The target is an HTH marR-type domain-containing protein from Enterococcus.

Target sequence: MTEDIGMLIKQLYDAKEKRANEQLKSFDLTFSQFRILIYLHEQLEPTSMKAVEREFSLTQQTVAGLVKRLESKGFLYTKESPTDKRAKEIRLTEKGEASYQEAAGAYYQAQTSLTKGLSAAEEMELQRMLKILLNNMSSVVE

Starting nanobody binder: EVQLVESGGGVVQPGGSLRLSCVASRIDFKLKAMAWYRQTPGNQRDWLATIFRTGTARYADSVKGRFTVSRDNAKNTVYLQMNSLRPEDTALYYCRDERRGYWGQGTLVTVSS

A model of the two together, with the target as the first chain:
Amino acid sequence: MTEDIGMLIKQLYDAKEKRANEQLKSFDLTFSQFRILIYLHEQLEPTSMKAVEREFSLTQQTVAGLVKRLESKGFLYTKESPTDKRAKEIRLTEKGEASYQEAAGAYYQAQTSLTKGLSAAEEMELQRMLKILLNNMSSVVE
Amino acid sequence: EVQLVESGGGVVQPGGSLRLSCVASRIDFKLKAMAWYRQTPGNQRDWLATIFRTGTARYADSVKGRFTVSRDNAKNTVYLQMNSLRPEDTALYYCRDERRGYWGQGTLVTVSS
């Protein structure tokens, strides 16, 4: 009663982010940075700053800061878009790809603790319900 | 909807081999990191291996050297080759789309003498 669903979601995200940051520290990554590496790994085509903003629902300033940090670490690079001189394209470097793969196994293994005690079917049902909540709070969610 | 269908499970003696398959539909499979997990009754699912878009793979220490994950993008299929099987490898084996969190239905592997 003292904690509604919204507060539980916030507490869960904060706890997950804290654990992920602790785990990813040995890989020289934060949780926010690692999320970007996951996304970039799966792109066949060069990715824009705008695409990252949309994917993660982050501001232009936040994405620019994350990209700058990852670029300074040698994990990604940016270059001017050939079709729009004001846009930048983003790609993983070899170092960034390797760092993602080294961290991903440990990260995903640790994520099983989040749903410890749930069956695969229960996890899928929880995911379905969370998507309903997300849609209720956003007109652009699927 | 994304669908993941595992197959290839069965009963095998200790020291034996099995090859599991997971066929994915309705996703751009070649862009996905795909993984294998296993679960015994009353326990959480244990991560075993991930194969990345690039074809490289990472393994849990418990199966490293015995299990090999591979993919065939033309068939939207990921495989788990399991060698030198032990009774403790008895479990329900799942494949998973790691980014989106989709699970298959699982295929049972029983290792017993």

All structures and binding outcomes here come from a prediction model, and none is measured.

## A33T

The binder's Ala33 (numbered sequentially along the chain) sits in CDR1 and only grazes the target's Tyr100. What happens with A33T?

Predicted binding is stronger, and this mutant becomes the best design so far. Thr33 hydrogen-bonds to Tyr100, suggesting that its hydroxyl reaches a partner that alanine cannot use. The binder's Lys32 also gains a salt bridge to target Glu42 and its Arg99 meets target Tyr39, though its Trp103 loses a hydrogen bond to target Glu123.

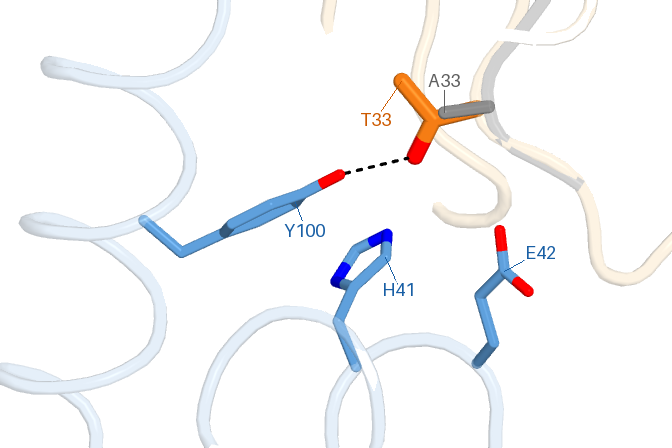
A33T, with the old side chain in gray, the new one in orange, and target His41, Glu42 and Tyr100 in blue. Only one of the repeated predictions is pictured each time, with dashes for its possible hydrogen bonds; the text follows the consensus of the predictions, so the two can differ.

## F52Q

In CDR2, Phe52 nestles against the target's His41, Tyr100, Gln101 and Ala104. How does F52Q, which trades the ring for a polar amide, fare?

The modelled interaction gets far weaker, and no reliable binding arrangement emerges. Glutamine probably cannot replace the broad nonpolar face of the ring.

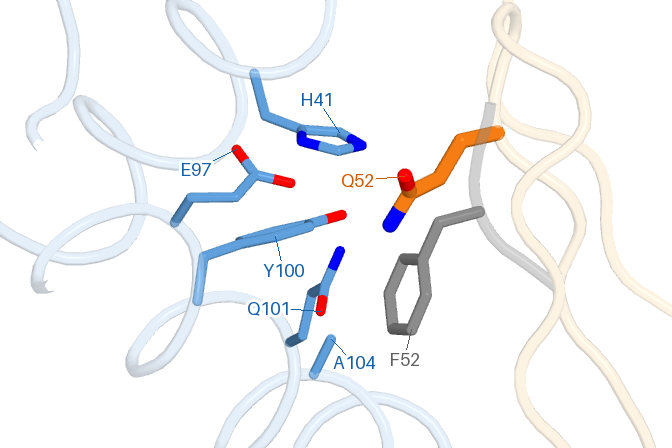
F52Q beside target His41, Glu97, Tyr100, Gln101 and Ala104.

## R53N

Arg53, also in CDR2, hydrogen-bonds to the backbone of target His41. Does the shorter, neutral side chain of R53N make a difference?

Predicted binding is about the same, so the edit is not kept. Asn53 retains the backbone bond, adds another hydrogen bond to His41 and rests against it. A positive charge seems unnecessary here.

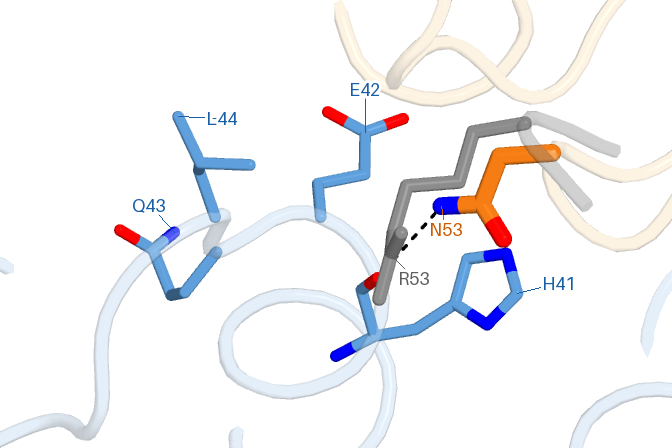
R53N near target His41, Glu42, Gln43 and Leu44.

## R53E

What if R53E instead reverses the charge of the binder arginine that bonds to the backbone of target His41?

This mutant is predicted to bind worse. Glu53 only brushes target His41 and Glu42, and CDR1 loses contacts with target Leu44, Glu42 and Tyr100. Unlike arginine and asparagine, glutamate has no side-chain donor for a backbone carbonyl, and Glu42 may also repel it.

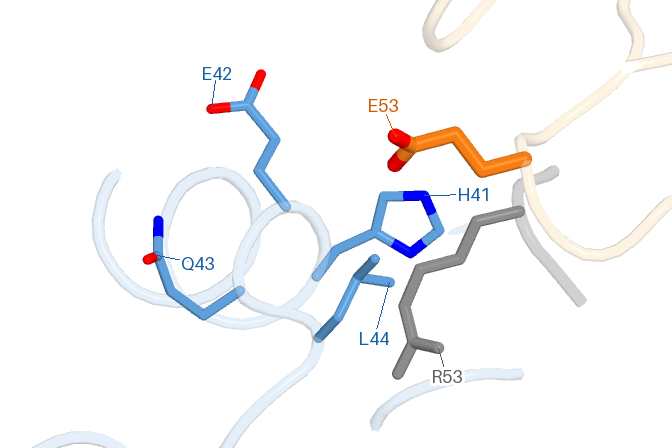
R53E with target His41, Glu42, Gln43 and Leu44.

## E98Y

Glu98 in CDR3 lies against the target's Tyr108. What comes of placing a second aromatic ring there with E98Y?

The predicted effect is strongly negative. The model cannot place the binder with confidence, so there are no contacts to explain the result. The ring may be too bulky for the space.

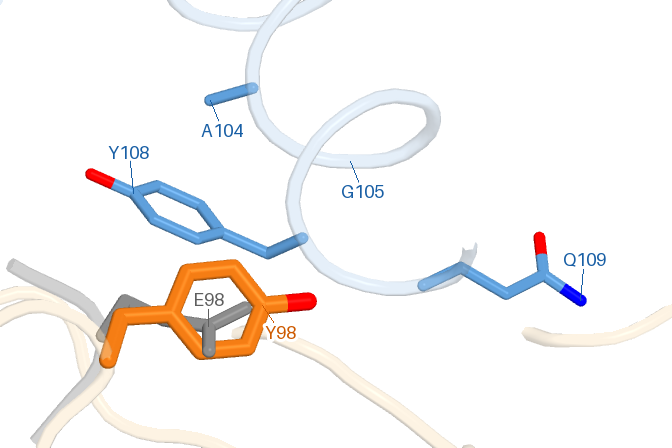
E98Y alongside target Ala104, Gly105, Tyr108 and Gln109.

## R99N

Arg99 in CDR3 touches target Ile38, Tyr39 and Glu42, and forms salt bridges with target Glu42 and Glu55. How does R99N compare?

Predicted binding is weaker. Asn99 hydrogen-bonds to target Glu42, Tyr100 and Tyr108, but the arginine's salt bridges are gone, as is that of binder Lys32. Neutral hydrogen bonds apparently do not make up for a long, positive side chain at this acidic patch.

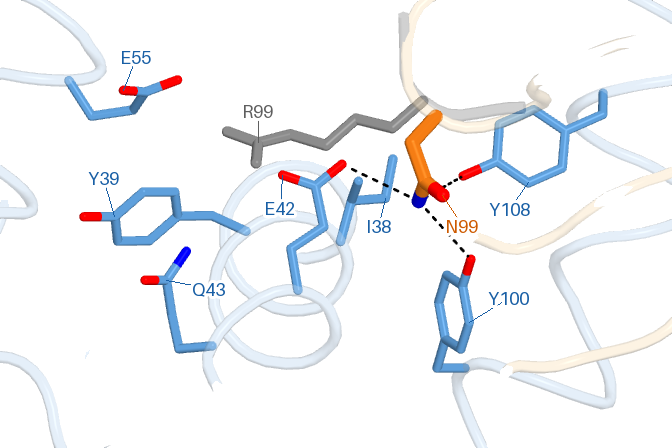
R99N among target residues including Ile38, Tyr39, Glu42, Glu55, Tyr100 and Tyr108.

## F52E

F52E puts a carboxylate where the binder's Phe52 meets target His41, Tyr100, Gln101 and Ala104. How does the interface respond?

By the model, the mutant is far less likely to bind, and its position on the target is uncertain. Losing the ring while partly burying a charge is a plausible cause.

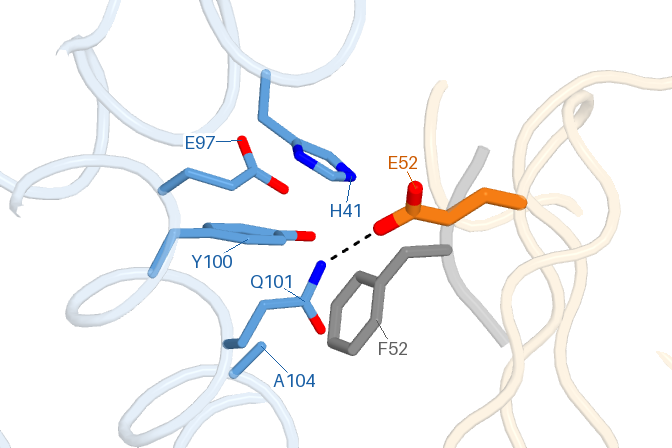
F52E with target His41, Glu97, Tyr100, Gln101 and Ala104.

## R58H

Arg58 in CDR2 lies along target Gln101 and Glu102 and hydrogen-bonds to the backbone of Gln101. What does the compact ring introduced by R58H do?

The modelled interaction gets much weaker. His58 keeps the backbone bond but now leans on target Gly105, and the binder shifts. It gains contacts, including some with target Tyr108, while CDR1 loses its contact with target Leu44, its salt bridge to Glu42 and its hydrogen bond to Tyr100. Arginine's reach may help set the binder's orientation.

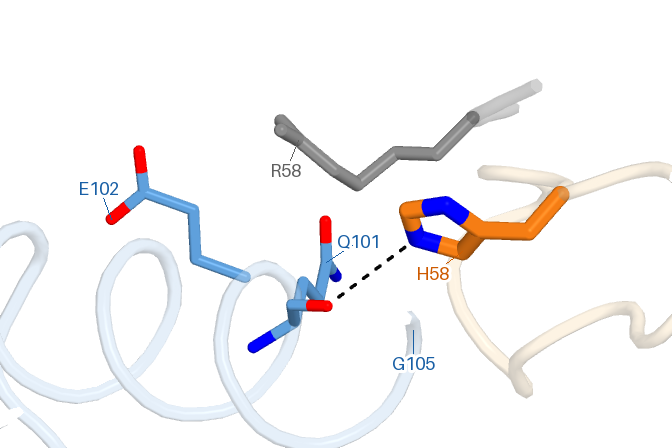
R58H next to target Gln101, Glu102 and Gly105.

## F52Y

F52Y adds a hydroxyl to the binder ring that sits against target His41, Tyr100, Gln101 and Ala104. What is the effect of that extra group?

Predicted binding is far weaker, with no dependable model of the complex. Aromatic character alone seems insufficient, perhaps because the hydroxyl fits poorly at the ring's tip.

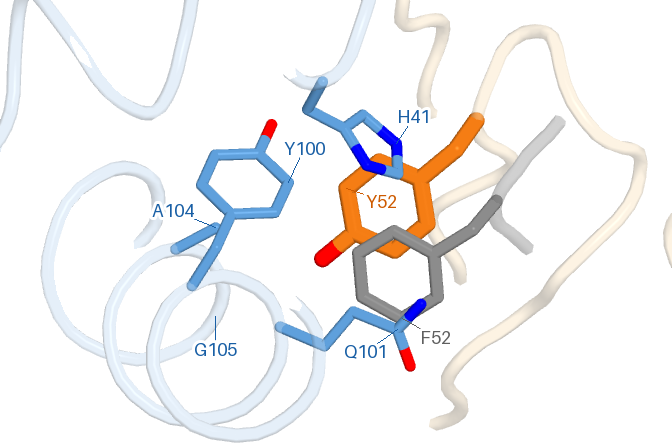
F52Y beside target His41, Tyr100, Gln101, Ala104 and Gly105.

## R96I

Arg96 in CDR3 makes only glancing contact with target Tyr108 and Thr112. What follows when R96I makes it branched and nonpolar?

The mutant is predicted to bind far worse, and the model finds no convincing placement. The arginine's sparse contacts do not explain this, though it might support the shape of CDR3.

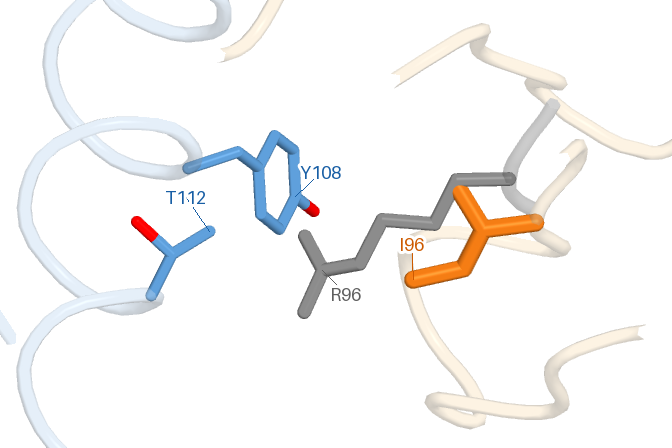
R96I near target Tyr108 and Thr112.

## E98V

The binder's Glu98 rests on target Tyr108. How does a small hydrophobic side chain, from E98V, do in its place?

The predicted effect is negative. Val98 still touches Tyr108, and new contacts form with target Ala120, Glu123 and Gln127, but the binder loses the Lys32 salt bridge and the Thr33 bond to target Tyr100. Since tyrosine also fares poorly, glutamate may help position the loops in a way neither replacement does.

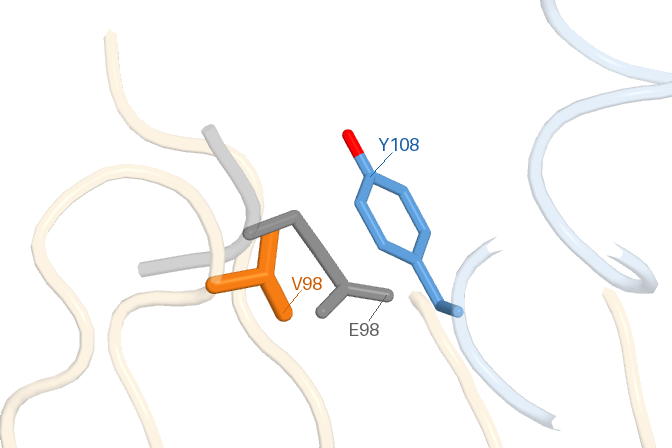
E98V with target Tyr108.

## L31A

Leu31 in CDR1 makes a hydrophobic contact with Leu44, in a loop of the target. What happens when L31A trims it to a methyl group?

The modelled interaction gets stronger, and the best design so far now carries both A33T and L31A. Ala31 still touches Leu44, binder Lys30 joins it there, and the backbone of binder Thr33 hydrogen-bonds to target Glu42. The smaller side chain probably lets CDR1 settle closer.

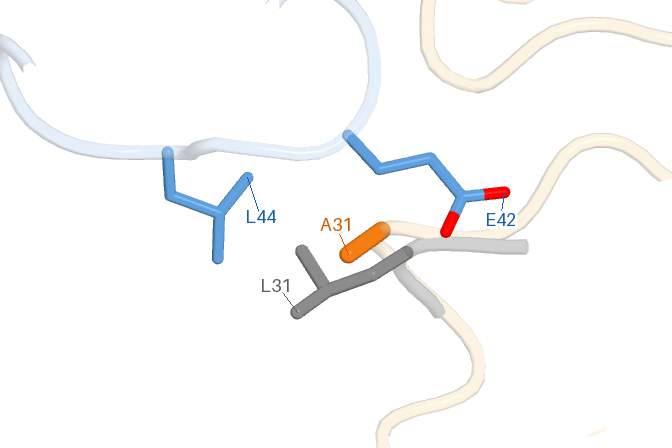
L31A beside target Glu42 and Leu44.

## F52M

In this updated binder, Phe52 still contacts target His41, Tyr100, Gln101 and Ala104. How does F52M, nonpolar but flexible, perform?

It is much less likely to bind, by the model, and yields no trustworthy arrangement. Hydrophobicity alone appears inadequate, which suggests that the flat, rigid shape of the ring matters.

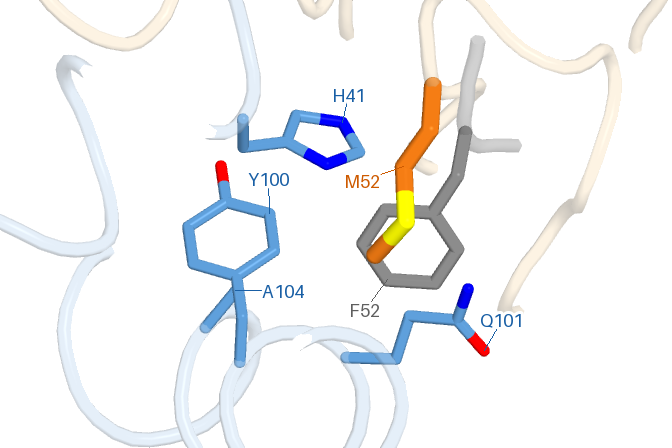
F52M among target His41, Tyr100, Gln101 and Ala104.

## F52Y with Ala31

F52Y again alters the binder ring facing target His41, Tyr100, Gln101 and Ala104. How does it fare with L31A present?

Predicted binding is again far weaker. This time the contacts can be read: Tyr52 hydrogen-bonds to the backbone of Gln101 but no longer touches Ala104. The binder's backbone also loses hydrogen bonds to target Glu42 and Gln109. Accommodating the hydroxyl may displace the ring and disturb the wider interface.

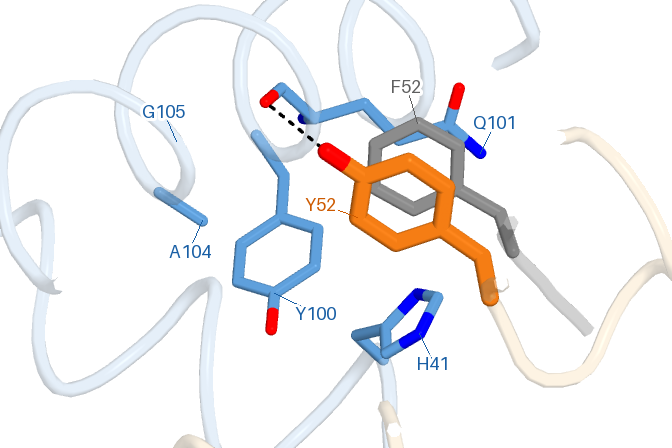
F52Y with target His41, Tyr100, Gln101, Ala104 and Gly105.

## R99G

R99G removes the binder side chain that lies against target Ile38 and Tyr39 and pairs with target Glu42 and Glu55. Which way does the prediction move?

The mutant is predicted to bind worse. Gly99 scarcely reaches target Ile38, Glu42 and Tyr108, and binder Thr33 loses its backbone bond to Glu42. As with asparagine, the loss of charge and reach is the likely reason.

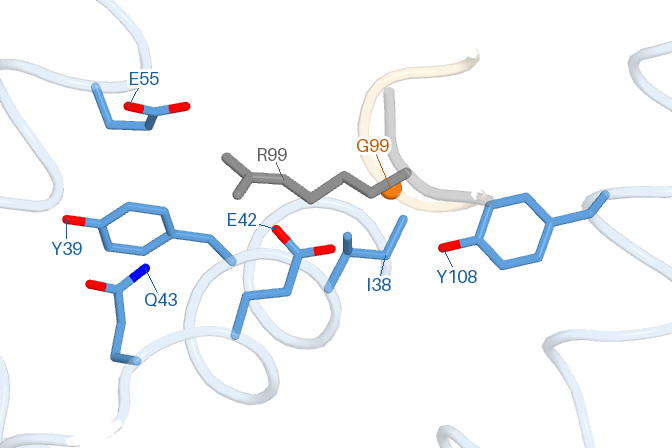
R99G near target Ile38, Tyr39, Glu42, Gln43, Glu55 and Tyr108.

## What the target wants

The best design overall carries A33T and L31A. It is predicted to bind far better than the starting nanobody, with moderate confidence in the modelled interface.

Final sequence: EVQLVESGGGVVQPGGSLRLSCVASRIDFKAKTMAWYRQTPGNQRDWLATIFRTGTARYADSVKGRFTVSRDNAKNTVYLQMNSLRPEDTALYYCRDERRGYWGQGTLVTVSS

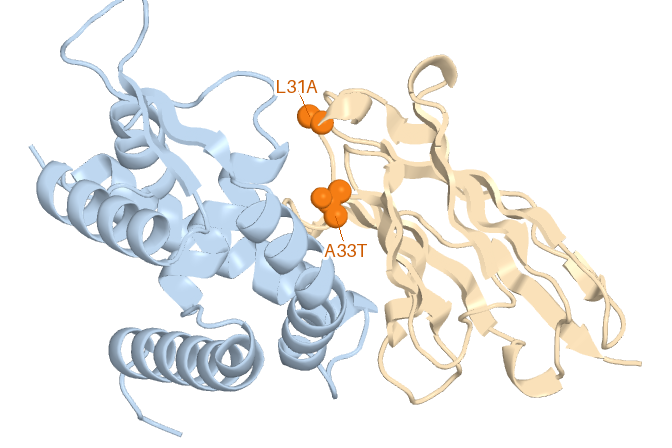
The whole final complex, with the target in pale blue, the binder in pale orange and the side chains from A33T and L31A as orange spheres.

The predictions favor phenylalanine at binder position 52, against target His41, Tyr100, Gln101 and Ala104. They favor arginine at binder position 99, facing target Glu42 and Glu55, and at position 58, beside target Gln101. In CDR1, they prefer a small alanine at 31 next to target Leu44, and a threonine at 33 that hydrogen-bonds to target His41, Glu42 and Tyr100. Binder position 53 accepts arginine or asparagine, both able to donate a hydrogen bond to the backbone of target His41.

The same predictions argue against glutamate at binder position 53, against shortening Arg58 or Arg99, and against replacing Phe52 even with tyrosine or methionine. They also favor keeping the binder's Arg96 and Glu98, where the replacements tried cost more than such modest contacts would suggest.